The starting design is a 90-residue minibinder that lies against its target, a DUF4279 domain-containing protein from Bacillales, by pairing strand with strand.

Target sequence: MEKPTTNIRSYFCVFGDNFPLDEFTQKIAITPTETRTKGALYTIGKTQHESYTSSWTYEIDDQRTSDPTLQINELIDIFTNKVNIINHFKKKYKLQCKIAVILVFPETSGLFINQKLIKFAYDTDSEYDIDIYRDEI

Starting binder: RRYRLRLVLSPESPGVEAGPDGATAAVPRYDERGRVTGLEIGLLRDREDAEAALEELEEVRRSAASLPPAFAAVAEASRAQVRAVLERSR

A model of the two together, with the target as the first chain:
């Protein structure tokens, strides 16, 4: 039978009120998948919204793997050599970091956060925000 | 069904916050020398899941005199969530 559609996404996001996005991009030498500027207006349906913070996001949405642990490790590997740059900007501009993991119909029931992932979050004072959607029987 | 977990491993503000709908547990795992190697995130889909997770988290508490503070906080928060799940199921 056809397998349920698995969708896994993970992203690293740096955010804050006074965030020089272009300077950060140049220093870290990683092209973000999305940036937003605090105060920028956007529309959802008929309602206009304002971005609460400036944010710099790098997302992996690689559907070639059904193992979220592999995707998260791939994501964090991109940034492991950038901790000093991240922390410099965090301290200077009072930014926050998070690592988000969104799992839709994952093929496995578990997710393991290993020593490398824990060390990265510890060193950058990042939080994990894990959001898992399962098919209910 | 949505299961959400916010996991903070900072030495200054360690913690776990679960979402309002589905429950999860974050359980420390150890190597053969008793060193923590990471956290396993598991779903508490039913009573059997919750009972298994509680047994593991109680073992962590009994052996955890030297856990790093962030892991201890996560284990404590997870244990509280698991107990709440079990209490609701009698």
């Amino acid at each position: 039978m056809e397998k349920p559609t698995t969708n896994i996404r993970s992203y690293f996001c740096v955010f804050g009120d006074n965030f020089p996005l272009d300077e950060f991009t140049q220093k870290i030498a990683i092209t973000p998948t999305e940036t937003r500027t605090k105060g920028a207006l956007y529309t959802i349906g008929k309602t206009q919204h304002e971005s609460y913070t400036s944010s710099w996001t790098y997302e992996i949405d690689d559907q070639r793997t059904s193992d979220p642990t592999l995707q998260i490790n791939e994501l964090i590997d991109i940034f492991t050599n950038k901790v000093n740059i991240i922390n410099h900007f965090k301290k200077k501009y009072k930014l926050q970091c998070k690592i988000a993991v969104i799992l839709v119909f994952p093929e496995t029931s578990g997710l393991f956060i290993n020593q490398k992932l824990i060390k990265f979050a510890y060193d950058t004072d990042s939080e994990y925000d894990i959001d898992i959607y399962r098919d209910e029987i | 069904r949505r299961y959400r977990l916010r996991l903070v491993l900072s030495p200054e503000s360690p913690g776990v916050e679960a979402g309002p709908d589905g429950a999860t547990a974050a359980v420390p795992r150890y190597d053969e020398r008793g060193r923590v190697t990471g956290l396993e995130i598991g779903l508490l889909r039913d009573r059997e899941d919750a009972e298994a997770a509680l047994e593991e988290l109680e073992e962590v508490r009994r052996s955890a005199a030297s856990l790093p503070p962030a892991f201890a906080a996560v284990a404590e928060a997870s244990r509280a969530q698991v107990r709440a799940v079990l209490e609701r199921s009698r």

The binder's first strand runs antiparallel to the target's Y128 to R134, with backbone hydrogen bonds from R1, Y3, L5 and L7. Between these, binder arginines R2, R4 and R6 meet a row of target acids: D131, D129 and E127. The binder's fourth strand makes a second seam, pairing T37, L39 and I41 with the target's Q115, I113 and L111. Throughout, residues numbered above 100 belong to the target and the rest to the binder.

However believable they look, all structures and outcomes here are computed, not measured. Each candidate is compared with the parent, the best design up to that point.

The first candidate changes I to E at position 41, and is predicted to impair binding severely. In the parent, I41 rests against the target's L111 and I113. With glutamate there, the binder has no reliable placement. A likely reason is that a charged group gives up water on entering this hydrophobic patch and gets little in return.

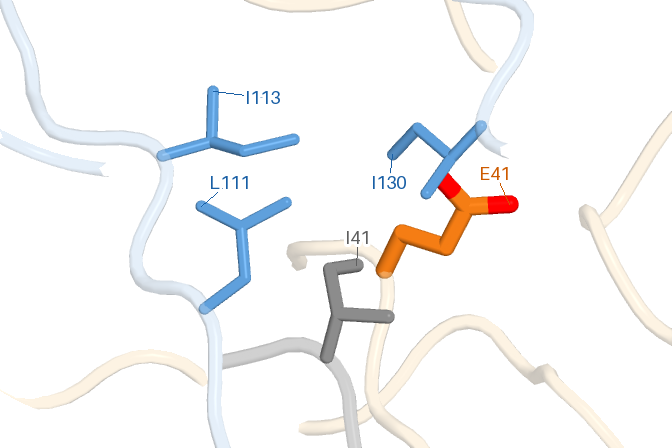
I to E at position 41, overlaid on the parent's pose, with the old side chain gray, the new one orange and target residues L111, I113 and I130 blue. Each close-up shows one of several predicted models, with close polar atoms joined by dashes; some don't hold up in repeat predictions, and the text doesn't count them.

Changing Y to R at position 3 ranks far worse. The backbone hydrogen bond to the target's I132 survives, but the packing between tyrosine and the target's R134 disappears. Arginine probably makes a poor neighbor for another positive side chain, and new contacts elsewhere, including a salt bridge from binder R4 to D131, do not compensate.

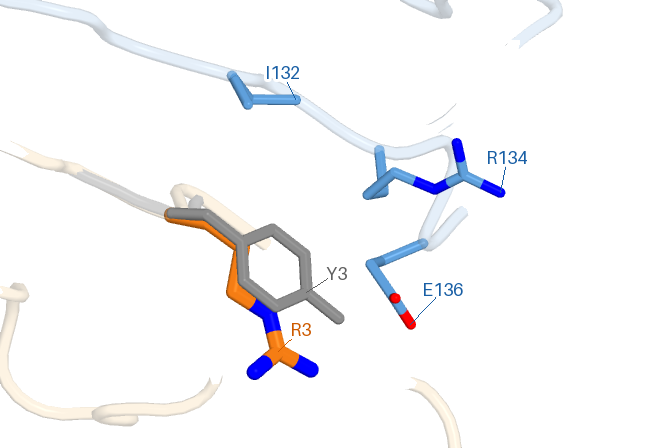
Y to R at position 3, beside target residues I132, R134 and E136.

For L to E at position 9, the predicted effect is strongly negative. L9 sits in the loop after the first strand, nestled against the target's I118 and Y128, and the candidate finds no convincing way to dock. Even in a loop, it seems, a charge cannot replace a side chain that covers hydrophobic surface.

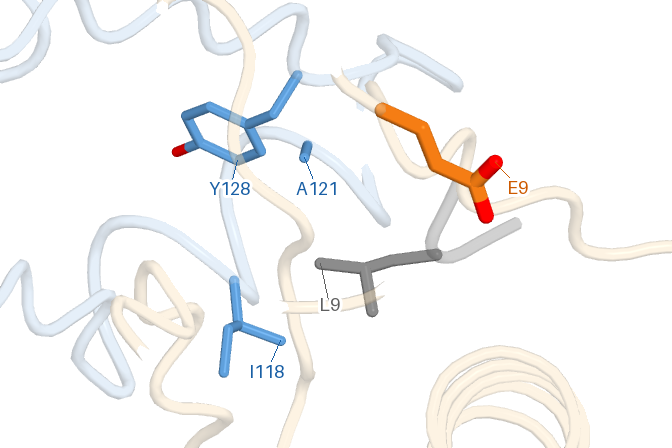
L to E at position 9, overlaid on the parent's pose near target residues I118, A121 and Y128.

Two changes together, Y to E at position 3 and E to D at position 40, are computed to be unfavorable. E3 trades the ring's packing on the target's R134 for a salt bridge, while position 40 only grazes L111 and F112 before and after. Charge pairing may be worth less here than the ring, though the two changes cannot be separated.

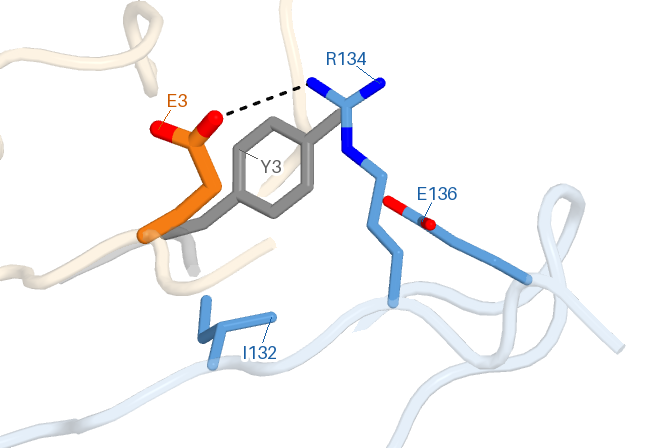
Y to E at position 3, with target residues I132, R134 and E136.

Combining R to Q at position 29 with L to R at position 39 is predicted to be very harmful. The parent's R29 lies against the target's F112, and L39 against I118. The candidate has no dependable bound arrangement. Putting a charge beside I118 is a plausible cause, but the loss of R29 may also count.

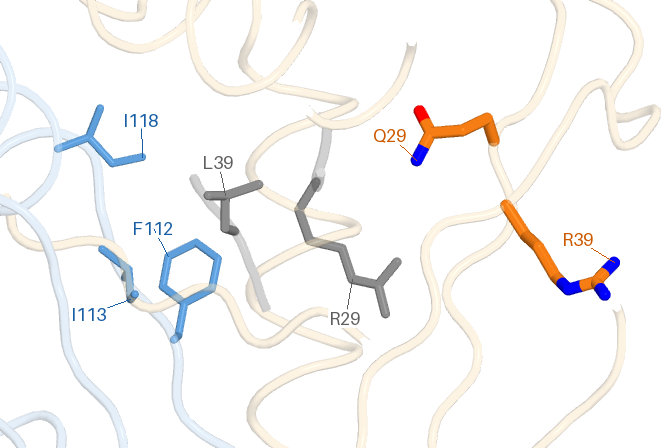
L to R at position 39 and R to Q at position 29, overlaid on the parent's pose with target residues F112, I113 and I118.

With L to P at position 5, the candidate ranks far worse. L5 both packs against the target's I130 and hydrogen-bonds to its backbone, whereas proline hardly reaches it. Proline lacks an amide hydrogen and fits strands poorly, which probably explains why the damage spreads: binder R1 and R4 also lose their salt bridges to E136 and D129.

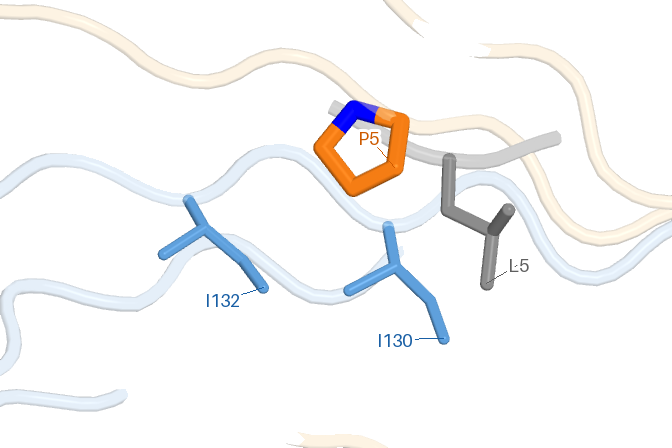
L to P at position 5, next to target residues I130 and I132.

L to V at position 39 is predicted to be harmless, though it brings no gain and is not kept. Valine preserves the backbone bond to the target's I113 and the contact with I118. A smaller hydrophobic residue that suits strands appears to be enough here.

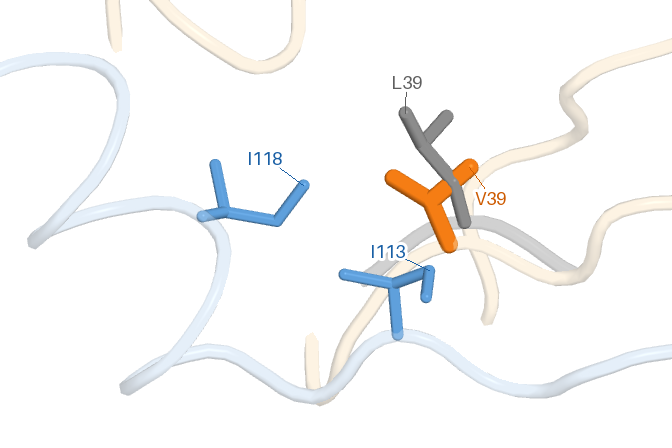
L to V at position 39, with target residues I113 and I118.

The pair R to E at position 4 and S to E at position 10 is computed to be highly unfavorable. In the parent, R4 forms a salt bridge with the target's D129, and S10 hydrogen-bonds to D125. Both changes put an acid opposite an acid, so repulsion may be why no trustworthy complex emerges.

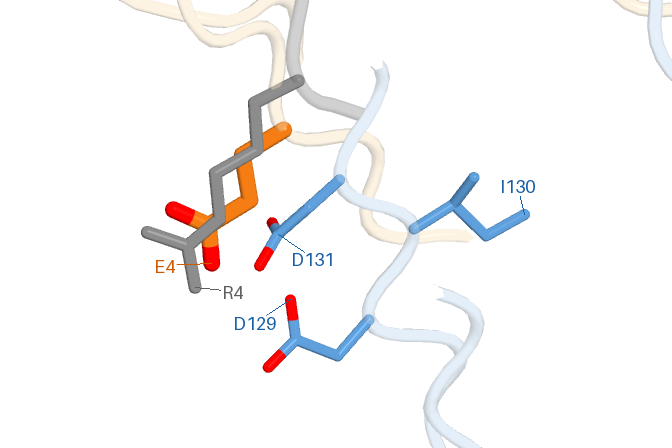
R to E at position 4, with target residues D129, I130 and D131.

Y to W at position 3, together with I to L at position 41, is predicted to impair binding greatly. Yet W3 still lies against the target's R134, L41 still meets L111 and I113, and both keep their backbone bonds. Other contacts shift, with binder L43 leaving R134, but they do not clearly explain so large a drop.

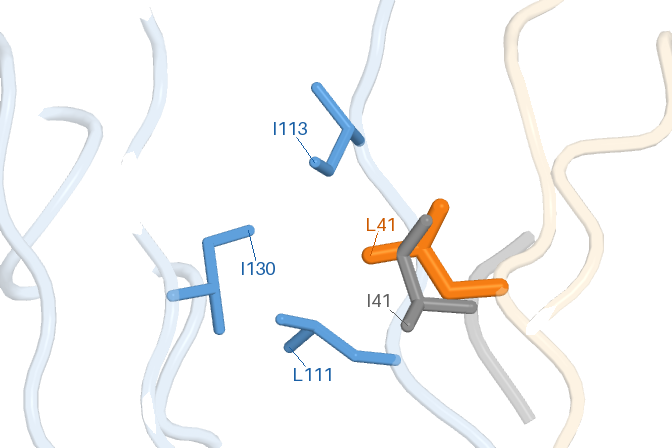
I to L at position 41, among target residues L111, I113 and I130.

V to R at position 8 with T to I at position 37 is predicted to improve binding. Where V8 only brushed the target's E127, R8 lies along it and forms a salt bridge with D125, although binder R6 exchanges its own bridge to E127 for packing. I37 keeps the backbone bond to Q115 and adds hydrophobic contact with F112. Either change could be responsible, and both pass into the new parent.

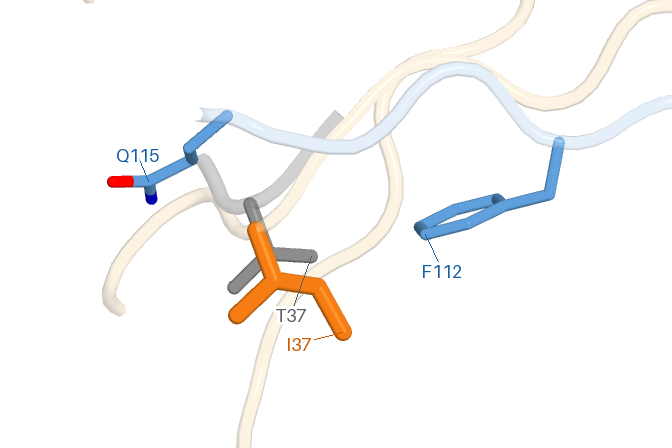
T to I at position 37, beside target residues F112 and Q115.

The predicted effect of L to M at position 7 is neutral, so leucine stays. Methionine makes the same backbone bond and side-chain contact with the target's Y128, suggesting that either hydrophobic chain can cover this ring.

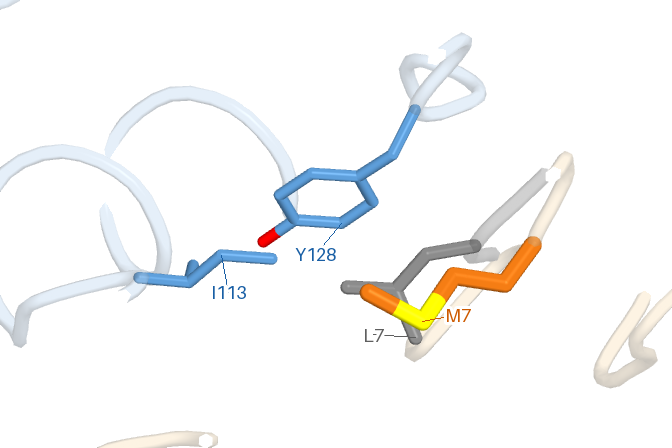
L to M at position 7, with target residues I113 and Y128.

A candidate carrying R to F at position 2 and I to Y at position 41 ranks far worse. F2 still touches the target's D131 and Y133, but cannot supply arginine's salt bridge or hydrogen bond. Y41 packs against I113 and I130 instead of L111 and I113, and binder I37 loses its backbone bond to Q115. Lost polar contacts and crowding of the fourth strand are both possible causes.

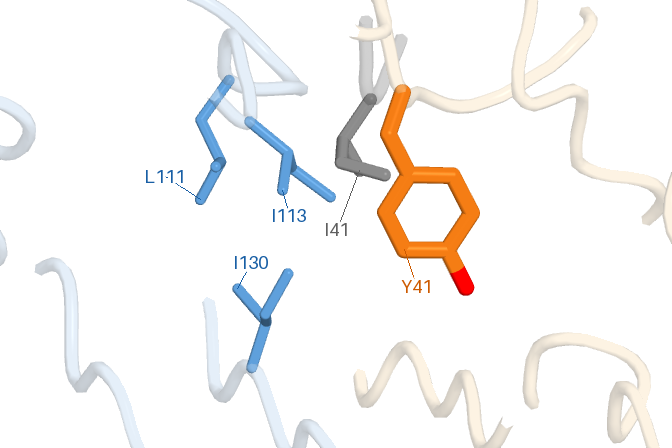
I to Y at position 41, among target residues L111, I113 and I130.

Changing R to F at position 29 and E to Y at position 40 has a strongly negative predicted effect. The parent's R29 leans on the target's F112, while E40 only skims L111 and F112. With two new rings, the binder's placement becomes uncertain. They may crowd the space around F112, but there are no reliable contacts to confirm this.

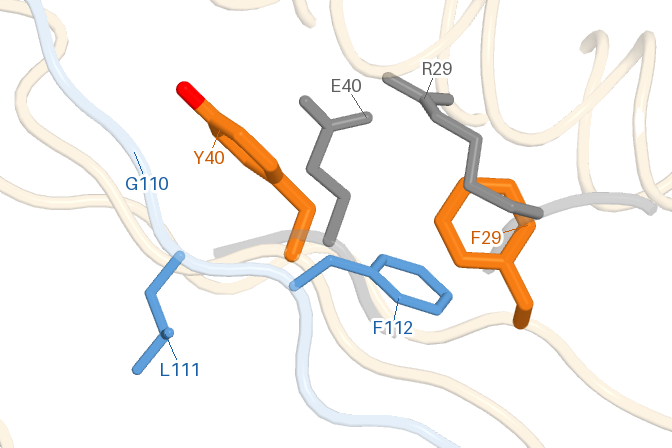
E to Y at position 40 and R to F at position 29, with target residues G110, L111 and F112.

Y to H at position 3 plus F to L at position 71 ranks about level with the parent, and neither is adopted. In this parent, Y3 packs against the target's R134 and E136 and hydrogen-bonds to E136. H3 retains only the backbone bond to I132, and L71, in the second helix, largely lets go of I118. Binder L9 gains contact with A121, but the contacts leave it unclear why the losses cost so little.

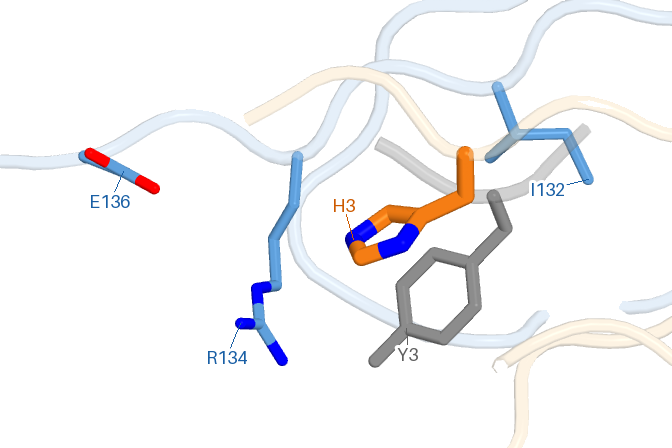
Y to H at position 3, near target residues I132, R134 and E136.

R to E at position 4 alongside I to Y at position 41 is predicted to be very harmful. The parent's salt bridge to the target's D129 and its packing on L111 and I113 give way to an ill-defined complex. Each change has already appeared in another poorly ranked pair, but never alone, so the blame cannot be divided.

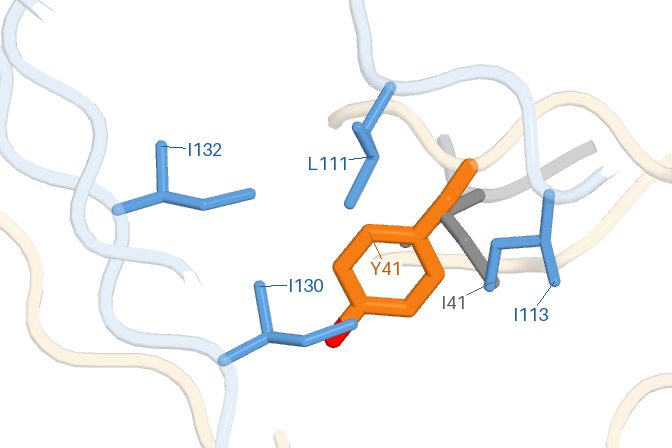
I to Y at position 41, with target residues L111, I113, I130 and I132.

On its own, R to D at position 4 is computed to be strongly unfavorable. The contacts with the target's D129 and D131 vanish, and D4 pairs with R134 instead. Nearby, binder R2 loses its hold on D131 and Y133. This isolates position 4, and suggests that an acid facing the target's acidic row disturbs its neighbors too.

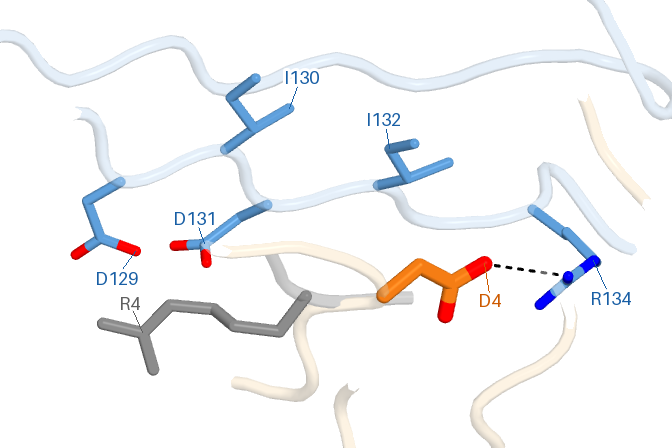
R to D at position 4, with target residues D129, I130, D131, I132 and R134.

Y to L at position 30 is predicted to be helpful, and this candidate becomes the parent. Position 30 lies in the binder's third strand, where neither residue makes lasting contact with the target. Elsewhere, binder I37 actually loses its packing on F112. The contacts do not explain the gain, which might arise within the binder's own fold.

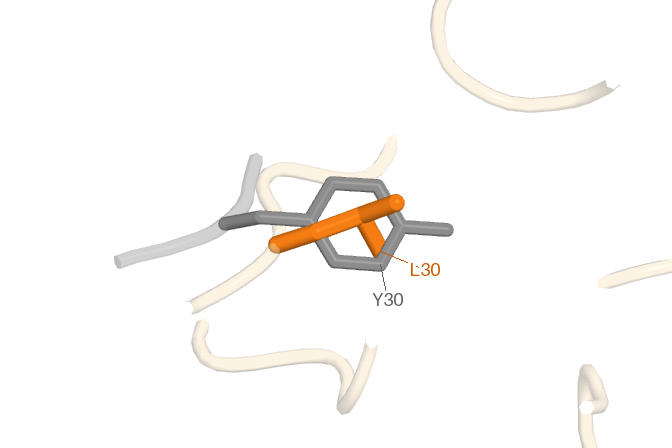
Y to L at position 30, with no target residue close enough to be drawn.

With Y to M at position 3, the candidate ranks worse. Methionine keeps the backbone bond and packs against the target's I132 and R134, but gives up tyrosine's packing and hydrogen bond with E136. Since the histidine candidate also lacks those contacts and holds level, the missing ring may matter more than the missing bond.

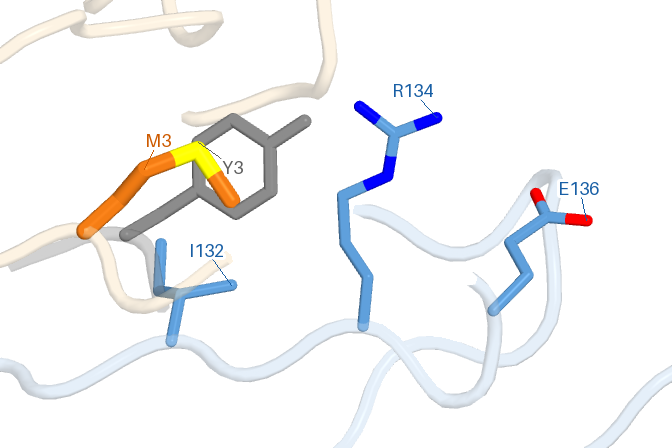
Y to M at position 3, beside target residues I132, R134 and E136.

E to A at position 40 is computed to make little difference, and the parent stands. E40 now rests on the target's F112, which alanine scarcely reaches, so that contact appears to be dispensable.

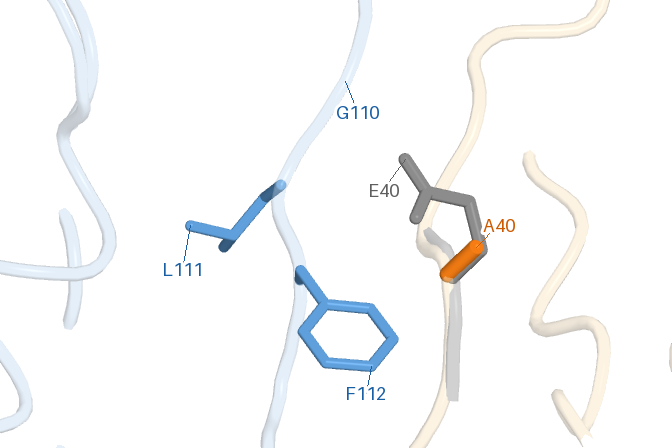
E to A at position 40, with target residues G110, L111 and F112.

The best design overall carries V to R at position 8, Y to L at position 30 and T to I at position 37. It ranks better than the start, and its interface is predicted with confidence.

Final binder: RRYRLRLRLSPESPGVEAGPDGATAAVPRLDERGRVIGLEIGLLRDREDAEAALEELEEVRRSAASLPPAFAAVAEASRAQVRAVLERSR

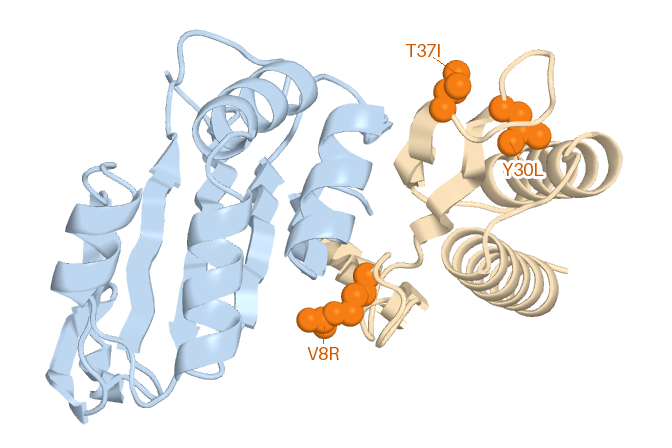
The whole final complex, with the target pale blue, the binder pale orange and the side chains that differ from the start as orange spheres.

For this target, the predictions favor a binder that preserves both seams of backbone hydrogen bonds, through positions 1, 3, 5 and 7 and through 37, 39 and 41. They favor positive side chains facing the target's acids from D125 to D131. The evidence is clearest for arginine at binder position 4, while support for arginines at 2 and 8 comes from paired changes.

The target's L111, I113, I118, Y128 and I130 are best met by hydrophobic residues: leucine at 5 and 9, leucine or methionine at 7, leucine or valine at 39, and isoleucine at 41. Position 3 seems to prefer a modest ring, tyrosine or perhaps histidine. Leucine is favored at 30 despite making no steady contact, isoleucine at 37 shares its credit with R8, and position 40 can be as small as alanine.

The predictions argue against proline in the middle of the first strand, acids at 4, 9 or 41, and arginine at 3. They also counsel caution with added aromatic bulk and with any replacement of I41 or R29, although most of those changes come in pairs whose effects cannot be separated.